Antibody Fv against a Bradyrhizobium DNA-binding protein: mutation notes

The target is a DNA-binding protein from an unclassified Bradyrhizobium, and the stretch used here may be only one of its domains. The binder is an antibody Fv, a VH paired with a VL. All structures and binding outcomes on this page are computed estimates, and only experiments could confirm them. Residues are numbered sequentially along each chain as shown, not by an antibody scheme.

Target sequence: MRKPLKRKIVLAEIPDGRRCYTPEQCAEMLGVAMSTLWLILKSGTLKSFKAGRSRRITADAFHTYQDRGAS

Starting design: VH: QVQLVQSGAEMKKPGSSVKVSCKASGGTSSSLIADWVRQAPGQGLEWMGGILLLFSTTKYAEKFQGRLTITADRATNTAYMELSSLRFEDTAIYYCARLYVDDYTDTQEHYWGQGTLVTVSS VL: DIVMTQSPLSLPVTPGEPASISCRSNQSLLSDLGFTILNWYLQRPGQSPQVLIYFVSKRHPGVPDRFSGSGSGTDFTLKISRVEAEDVGVYYCMQYLVDPDTFGPGTKVDIK

Predicted complex (target, then binder):
Amino acid sequence: MRKPLKRKIVLAEIPDGRRCYTPEQCAEMLGVAMSTLWLILKSGTLKSFKAGRSRRITADAFHTYQDRGAS
Amino acid sequence: QVQLVQSGAEMKKPGSSVKVSCKASGGTSSSLIADWVRQAPGQGLEWMGGILLLFSTTKYAEKFQGRLTITADRATNTAYMELSSLRFEDTAIYYCARLYVDDYTDTQEHYWGQGTLVTVSS
Amino acid sequence: DIVMTQSPLSLPVTPGEPASISCRSNQSLLSDLGFTILNWYLQRPGQSPQVLIYFVSKRHPGVPDRFSGSGSGTDFTLKISRVEAEDVGVYYCMQYLVDPDTFGPGTKVDIK
């Protein structure tokens, strides 16, 4: 059963125990639209991976991206 | 209130270059995303390239690679395109635009500049 | 490059009647994010283009609800439930799933 996650910050683990965010969570935390997040992901500036059918961003990748934007 | 205002019309000779500016006024500059789209007389819209200002990442359509340069100046909230080695078929209206609308912003409205006519003739 | 096509290329209408514009892509526009990366723009005579619909079906603020978008995968439709005189212009679909961004050829809607 598939349930969409909206406006909630849910950390999930991938096989190696790392915590990750959904793209929707990343957009919300960055304060950007999903279209802007798509451009960021498509450009490769925010590293992401597929977990099955779903795109995920590790918390480490997200915070690395966020720290570069802050400087 | 946010507007994209472009520089004025240009008359150019083949082989020369043109630089068109696009200034975002009345808005924030933190994520200036500016794409360039042109429209030849009587024709449809053609994407040329774009810039995501946060990381200065640029993308160009392959047909313009080598002739098109897109830059931006964060201090003045202005994006630029420069097209070199102009040909007669480069005659078109050139638009800067925020092509990618979203459900988290806003509010304001005019995502396309007014257009800049560039005429290439001998 | 993703090729976008539109049908019809010219659409004469009578005010008050419905209108329907088809857009097709030569490959799926569904992204890994679960959104389909397809927008619609209107260029009225003598004006710059403006966005109408994004992500297939979401109306941009200020766009009247007589405009609706639908579709999935490679097949998309823009509908105007009751055409008004101000709806005259050229309608373009556009994808930005894969670089370069590509527009359809446009559908010219005009009063007959």
């Amino acid at each position: 059963m598939r349930k969409p996650l909206k406006r909630k910050i849910v950390l999930a683990e991938i096989p190696d125990g790392r915590r990750c965010y959904t793209p929707e969570q990343c957009a919300e935390m960055l304060g950007v639209a999903m279209s802007t997040l798509w451009l960021i992901l498509k450009s490769g500036t925010l590293k992401s991976f597929k977990a099955g059918r779903s795109r995920r961003i590790t918390a480490d990748a997200f915070h690395t991206y966020q720290d570069r934007g802050a400087s | 209130q946010v507007q994209l205002v472009q520089s004025g019309a240009e008359m150019k000779k083949p082989g020369s270059s043109v630089k068109v500016s696009c200034k975002a006024s009345g808005g924030t500059s933190s994520s200036l995303i500016a794409d360039w789209v042109r429209q030849a007389p009587g024709q449809g819209l053609e994407w040329m390239g774009g810039i995501l200002l946060l990381f200065s990442t640029t993308k160009y359509a392959e047909k313009f690679q080598g002739r098109l340069t897109i830059t931006a100046d964060r201090a003045t909230n202005t994006a630029y395109m420069e097209l070199s080695s102009l040909r007669f078929e480069d005659t078109a209206i050139y638009y800067c635009a925020r092509l990618y609308v979203d459900d988290y912003t806003d509010t304001q409205e005019h995502y396309w500049g007014q257009g800049t006519l560039v005429t290439v003739s001998s | 490059d993703i090729v976008m096509t539109q049908s019809p290329l010219s659409l004469p209408v009578t005010p008050g009647e419905p209108a329907s514009i088809s857009c097709r892509s030569n490959q799926s526009l569904l992204s890994d994010l679960g959104f389909t990366i397809l927008n619609w723009y209107l260029q009225r005579p003598g004006q710059s283009p403006q966005v109408l619909i994004y992500f297939v079906s979401k109306r941009h603020p200020g766009v009247p609800d007589r405009f609706s978008g639908s579709g999935s995968g490679t097949d998309f439709t823009l509908k105007i439930s009751r055409v008004e005189a101000e709806d005259v212009g050229v309608y373009y679909c556009m994808q930005y799933l894969v670089d370069p961004d590509t527009f359809g050829p446009g559908t010219k809607v005009d009063i007959k």

In the starting model, the VL does much of the work around target Trp38. Its Ser31, Leu33, Ile37, Tyr96 and Leu97 all pack there, and the backbone of Tyr96 also hydrogen-bonds to Trp38 and Lys42. VL Phe35 sits on target Met34 and VL Phe55 on Ser35. Two acidic VL residues face basic ones: Asp32 pairs with target Arg55, and Asp99 with Lys42. On the VH side, Phe55 rests on target Thr45, Tyr65 and Arg68, Tyr100 on Leu39, and Asp102 and Tyr104 on Ala33.

The first mutant is VH Tyr100→Leu + VL Asp32→Trp + VL Phe35→Tyr + VL Ile37→Gln. The old residues touch, in order, target Leu39, Arg55 (through a salt bridge), Met34 and Trp38. Together the mutations likely make a looser binder than the parent sequence, which is kept. The mutant's pose is too uncertain to read new contacts from. One plausible factor is that Trp32 has no negative charge to offer Arg55.

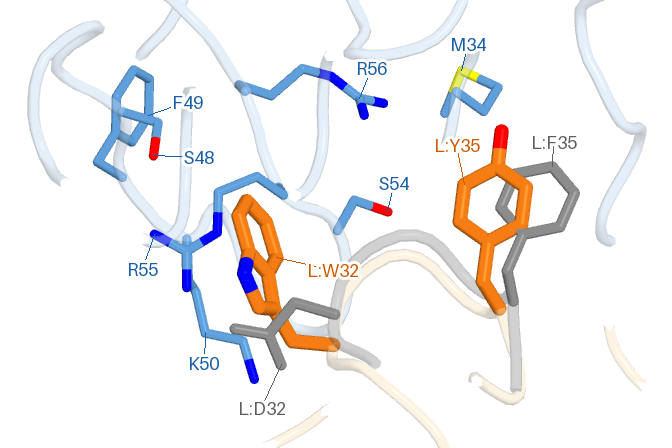
VL Asp32→Trp and VL Phe35→Tyr near target Met34, Lys50 and Arg55, laid onto the earlier pose, with old side chains gray, new ones orange and target residues blue. The close-ups each come from a single predicted structure, whose polar contacts are dashed; the text follows the consensus of the predictions, so the two can differ.

Next comes VH Asp102→Ser + VL Phe35→Tyr. Asp102 packs on target Ala33, and Phe35 on Met34. In the model, this pair renders the binder less sticky toward the target, and the parent sequence stays. No reliable placement comes out for either new side chain. The added hydroxyl of Tyr35 may suit greasy Met34 less well, but the contacts do not settle the matter.

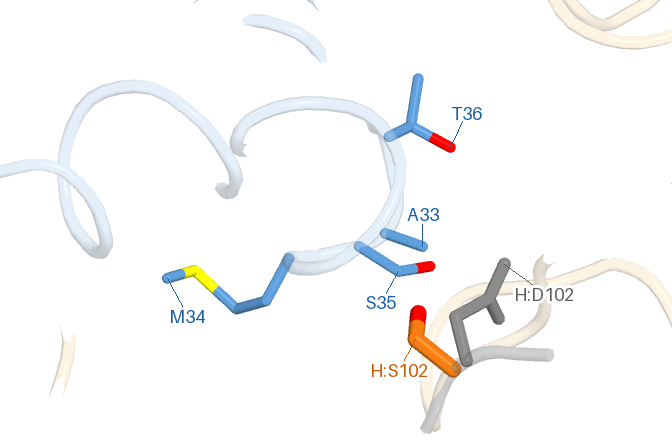
VH Asp102→Ser, with target Ala33, Met34, Ser35 and Thr36.

The next mutant is VH Val101→Tyr + VH Tyr104→Trp + VL Leu33→Val + VL Leu97→Glu. Val101 only grazes target Ser35, while Tyr104 packs on Ala33. Leu33 covers Pro23, Trp38, Leu41 and Arg55, and Leu97 lies on Trp38. Predicted call: worse, so nothing is carried forward. The new contacts cannot be trusted, though a charged Glu97 would be a poor match for the aromatic face of Trp38.

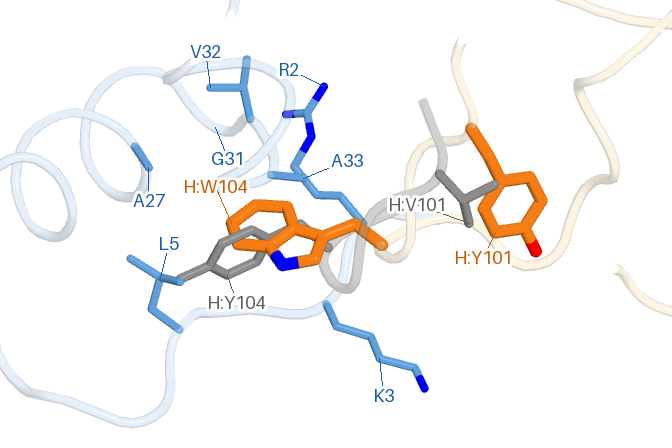
VH Val101→Tyr and VH Tyr104→Trp, with target Gly31, Val32 and Ala33 among the residues drawn.

VH Leu52→Phe + VH Phe55→His + VH Val101→Thr + VL Leu97→Ile follows. Leu52 just brushes target Ile40, Phe55 packs on Thr45, Tyr65 and Arg68, Val101 skims Ser35, and Leu97 sits on Trp38. With these four mutations, predicted binding to the target gets better, and all four join the parent sequence. Phe52 now packs on Leu39. The His55 side chain hydrogen-bonds to the backbone of Tyr65 and Gly69 while still packing there and on Arg68. Thr101 and Ile97 touch what their predecessors did. The gain may come from more hydrophobic surface at 52 and new polar contacts at 55, though the mutations are not separated.

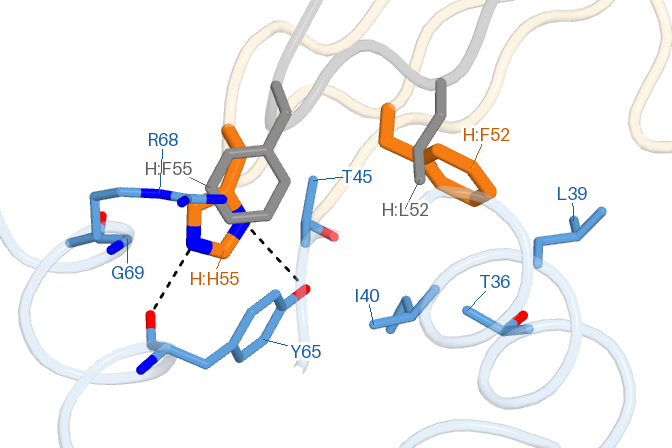
VH Leu52→Phe and VH Phe55→His, with target Leu39, Ile40, Thr45, Tyr65, Arg68 and Gly69.

On that parent, the next mutant is VH Thr57→Val + VH His110→Phe + VL Ile37→Phe. Thr57 has a marginal contact with target Thr45, His110 has no steady target contact, and Ile37 packs on Trp38. Our calculations indicate that this trio strongly favors complex formation with the target, and it is carried forward. Val57 now packs on Thr45, and Phe37 reaches both Trp38 and Leu39; Phe110 still has no steady contact. The pose also shifts. VH Leu32 gains Leu39, VH Asp106 hydrogen-bonds to Ser35, and VL Leu33 reaches Leu37, while VH Tyr100 leaves Leu39 and VH Lys59 is no longer crowded against like-charged Lys42. The larger aromatic at 37 probably helps, but the shift blurs the credit.

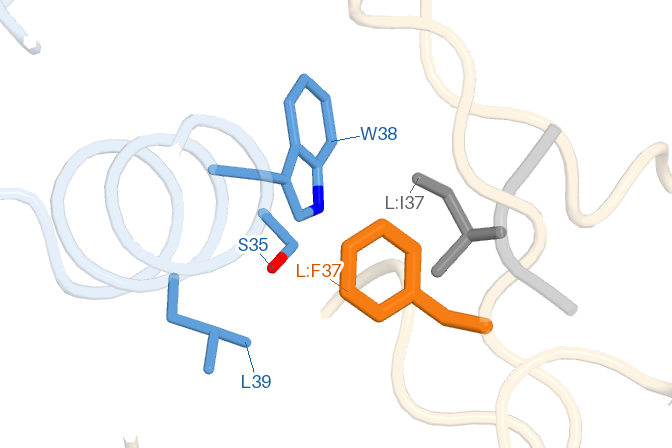
VL Ile37→Phe, with target Ser35, Trp38 and Leu39.

VH Leu32→His + VH Asp102→Ala + VL Leu33→Trp + VL Phe35→Val is next. Leu32 packs on target Leu39, and Asp102 now merely grazes Ala33 and Thr36. Leu33 covers Pro23, Met34, Leu37 and Trp38, and Phe35 lies on Met34 and Ser35. Swapped into the parent sequence, these changes are predicted to impair binding badly, so the parent stands. The model gives no dependable view of the new side chains. Val35 offers less surface than Phe35, which may be part of the loss.

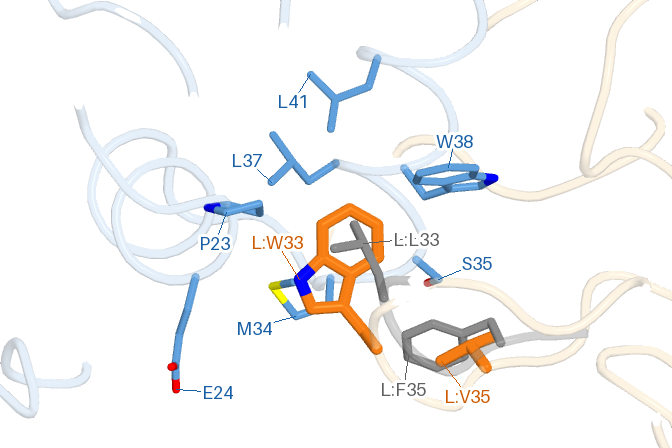
VL Leu33→Trp and VL Phe35→Val, with target Pro23, Met34, Ser35, Leu37 and Trp38 among the residues drawn.

Then comes VH Phe52→Pro + VH Val57→Asp + VH Thr105→Asp. Phe52 now packs on target Ile40, Ser43 and Thr45, Val57 on Thr45, and Thr105 scarcely meets Ala33. The mutant is likely a far looser binder than the parent sequence, which is retained. Its placement is not firm enough to describe. Replacing two hydrophobic side chains with a small Pro and a charged Asp probably costs packing.

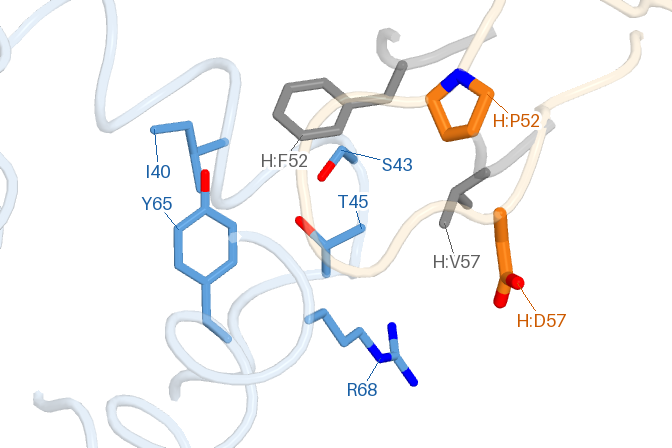
VH Phe52→Pro and VH Val57→Asp near target Ile40, Ser43 and Thr45, laid onto the earlier pose.

The next pair is VL Phe35→Gly + VL Tyr96→Glu. Phe35 packs on target Met34 and Ser35; Tyr96 packs on Leu39, and its backbone hydrogen-bonds to Lys42. The modelled binder becomes less sticky toward the target, and neither mutation is kept. Gly35 has no steady contact. Glu96 keeps the backbone bond but not the packing on Leu39. Nearby, Leu33 loses Leu37, Ile97 loses its backbone bond to Trp38, and Asp99 no longer packs on Lys42. Losing two aromatic side chains is a likely cause.

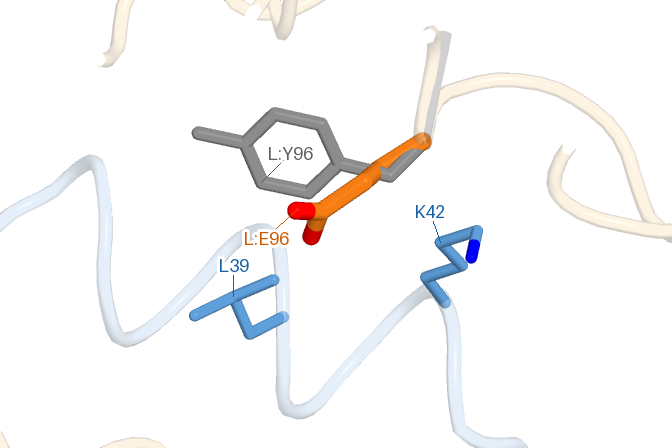
VL Tyr96→Glu, with target Leu39 and Lys42.

VH Thr105→Val + VH Asp106→Met + VL Asp32→Ser follows. Thr105 is at the edge of target Ala33. Asp106 packs on Ser35 and hydrogen-bonds to its side chain and backbone, and Asp32 forms salt bridges with Lys50 and Arg55. Predicted call: far worse, with the parent sequence unchanged. Val105 has no steady contact, Met106 packs on Ala33 instead of bonding to Ser35, and Ser32 keeps only a hydrogen bond to Arg55. The loss of two negative charges and their polar contacts fits the result.

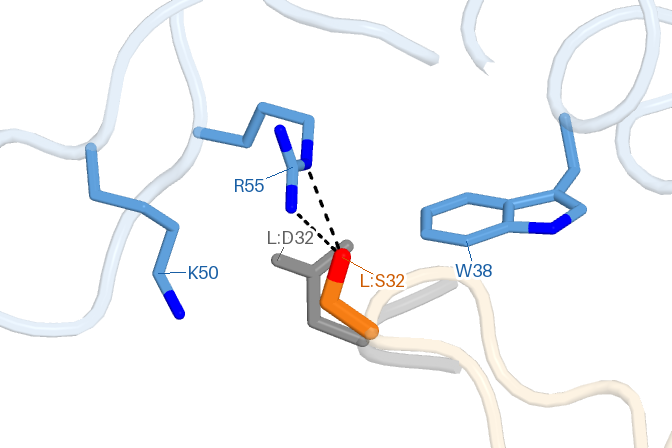
VL Asp32→Ser, with target Trp38, Lys50 and Arg55.

VH Asp106→Glu + VL Leu33→Pro touches two of the same sites. Asp106 holds target Ser35 as before, and Leu33 packs on Pro23, Met34, Leu37 and Trp38. With this pair, predicted binding gets much worse, and the parent is kept. No pose is solid enough to show what replaces the old contacts. Glu106 keeps the charge but is longer, and Pro33 is a different shape from Leu; which matters more is unclear.

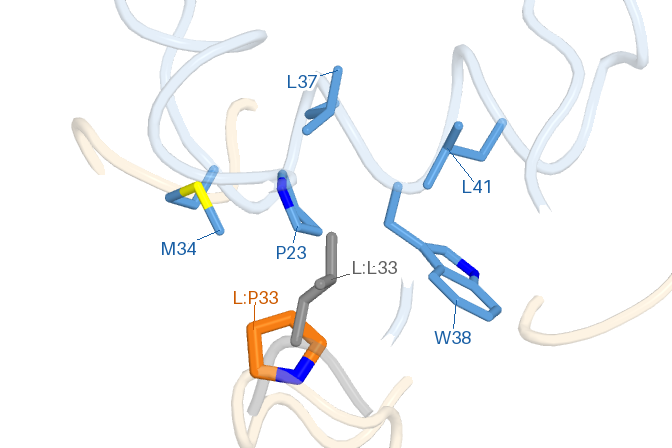
VL Leu33→Pro near target Pro23, Met34, Leu37, Trp38 and Leu41, laid onto the earlier pose.

The next mutant is VH His55→Phe + VH Asp103→Leu + VL Ile97→Asp. His55 packs on target Thr45, Tyr65, Arg68 and Gly69 and hydrogen-bonds to the backbone of Tyr65 and Gly69. Asp103 shares a backbone-to-backbone hydrogen bond with Ala33. Ile97 packs on Trp38 and bonds to it through its own backbone. Our calculations indicate that the trio strongly disfavors complex formation, so it is dropped. The new contacts remain unresolved. Phe55 cannot make the side-chain hydrogen bonds of His55, and Asp97 sets a charge against Trp38; either could contribute.

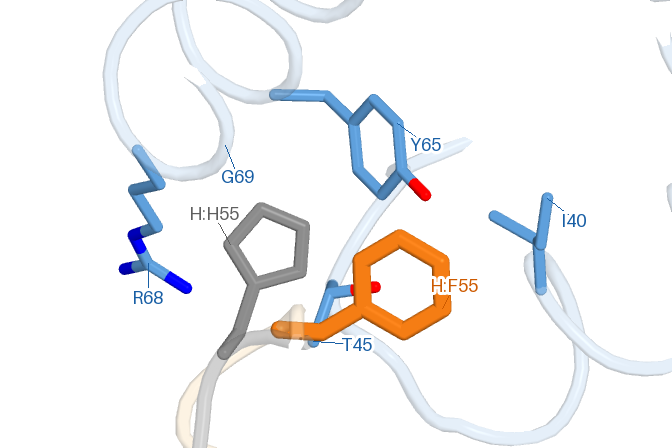
VH His55→Phe near target Thr45, Tyr65, Arg68 and Gly69, laid onto the earlier pose.

VH Thr101→Gln + VL Phe35→Ser + VL Phe37→Met comes next. Thr101 packs on target Thr36, Phe35 on Met34 and Ser35, and Phe37 on Trp38 and Leu39. Put into the parent sequence, the three changes are predicted to impair binding severely, and the parent remains. The modelled position is too doubtful for a contact-by-contact reading. Two aromatic rings are gone from the hydrophobic patch, which may explain much of the drop.

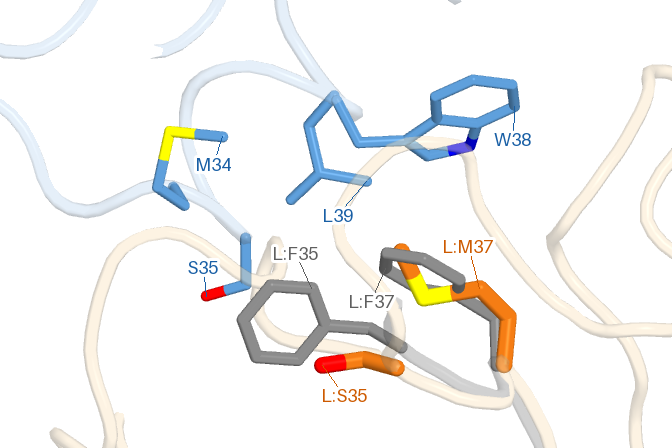
VL Phe35→Ser and VL Phe37→Met near target Met34, Ser35, Trp38 and Leu39, laid onto the earlier pose.

Next is VH Asp106→Gly + VH Gln108→Trp + VL Leu33→Phe + VL Phe37→Thr. Asp106 bonds to target Ser35, Gln108 only skirts Ser35 and Leu39, Leu33 covers Pro23, Met34, Leu37 and Trp38, and Phe37 spans Trp38 and Leu39. The mutant is likely a looser binder than the parent sequence, which stays. Yet some contacts grow: Trp108 packs on Ser35 and Trp38 and hydrogen-bonds to Ser35, and Phe33 adds Leu41. Against that, Gly106 hardly meets Ser35, Thr37 loses Leu39, and Ile97 loses its backbone bond to Trp38. The lost Asp106 bonds and Phe37 packing may outweigh the gains.

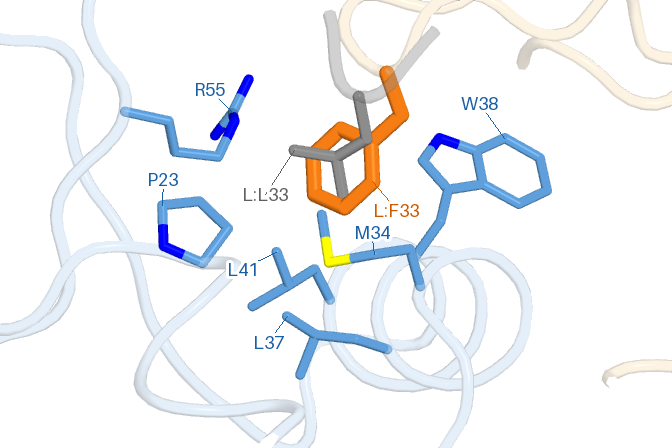
VL Leu33→Phe, with target Pro23, Met34, Leu37, Trp38, Leu41 and Arg55.

VH Phe52→Asp + VL Ile97→Leu is the next pair. Phe52 packs on target Ile40, Ser43 and Thr45; Ile97 packs on Trp38 and bonds to it through its backbone. In the model, the pair leaves the binder far less sticky toward the target, and it is not adopted. Leu97 keeps both contacts of Ile97, whereas Asp52 barely reaches Thr45. That points toward the charge at 52, without proving it.

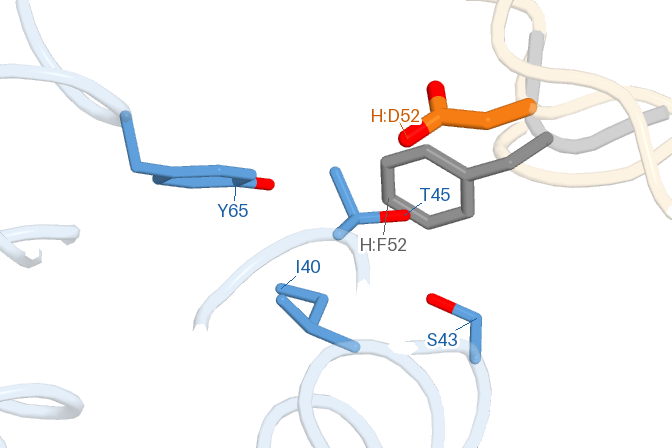
VH Phe52→Asp, with target Ile40, Ser43, Thr45 and Tyr65.

VH Thr107→Ile + VL Val98→Tyr follows. Thr107 has no steady target contact, and Val98 comes only marginally near target Lys42. Predicted call: better, and both mutations enter the parent sequence. Ile107 still has no steady contact, while Tyr98 now packs on Trp38. Added aromatic contact is the likelier reason, though the two were not tried apart.

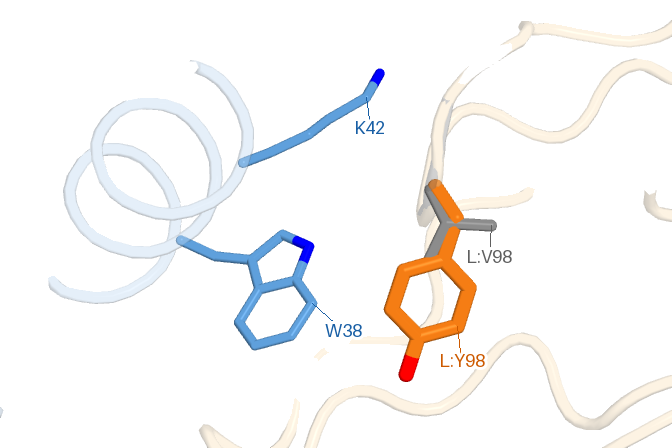
VL Val98→Tyr, with target Trp38 and Lys42.

This last mutant is the best design overall, and it is predicted to bind far better than the starting one. It carries VH Leu52→Phe + Phe55→His + Thr57→Val + Val101→Thr + Thr107→Ile + His110→Phe and VL Ile37→Phe + Leu97→Ile + Val98→Tyr.

Final design: VH: QVQLVQSGAEMKKPGSSVKVSCKASGGTSSSLIADWVRQAPGQGLEWMGGIFLLHSVTKYAEKFQGRLTITADRATNTAYMELSSLRFEDTAIYYCARLYTDDYTDIQEFYWGQGTLVTVSS VL: DIVMTQSPLSLPVTPGEPASISCRSNQSLLSDLGFTFLNWYLQRPGQSPQVLIYFVSKRHPGVPDRFSGSGSGTDFTLKISRVEAEDVGVYYCMQYIYDPDTFGPGTKVDIK

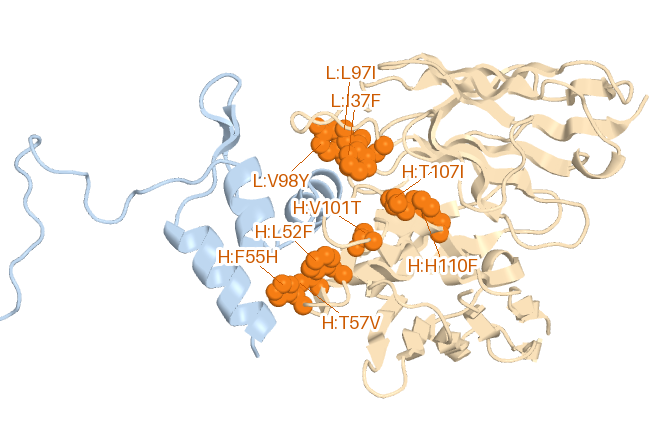
The whole final complex, with the target pale blue, the binder pale orange and the side chains that differ from the start shown as orange spheres.

What the predictions favor is a hydrophobic, largely aromatic VL surface over target Met34, Leu37, Trp38 and Leu39. Phe35, Phe37, Tyr96 and Tyr98 supply the rings, with Leu33 and Ile97 between them. Every replacement tried at 33 or 35 sits in a losing mutant, always alongside other mutations, so keeping Leu and Phe there is the cautious choice. At 37, Phe is favored over Ile, and Gln, Met and Thr appear only in mutants that lose. At 97, Leu and Ile make similar contacts, while Glu and Asp are best avoided.

On the VH, position 52 wants a large hydrophobic side chain such as Phe; Pro and Asp both appear in far worse mutants. Val suits 57, beside target Thr45. His at 55 can both pack and hydrogen-bond near Tyr65 and Gly69.

Acidic side chains belong where the target offers a partner. VL Asp32 faces Lys50 and Arg55, VL Asp99 and Asp101 face Lys42, and VH Asp106 holds Ser35. Losing the acid at 32 or 106 goes with worse predictions, and even Glu at 106 is in a losing pair. The main things to avoid are charge placed against the hydrophobic patch and small or polar replacements for its aromatic rings. Since most mutations were tried in groups, these remain working preferences, not proven rules.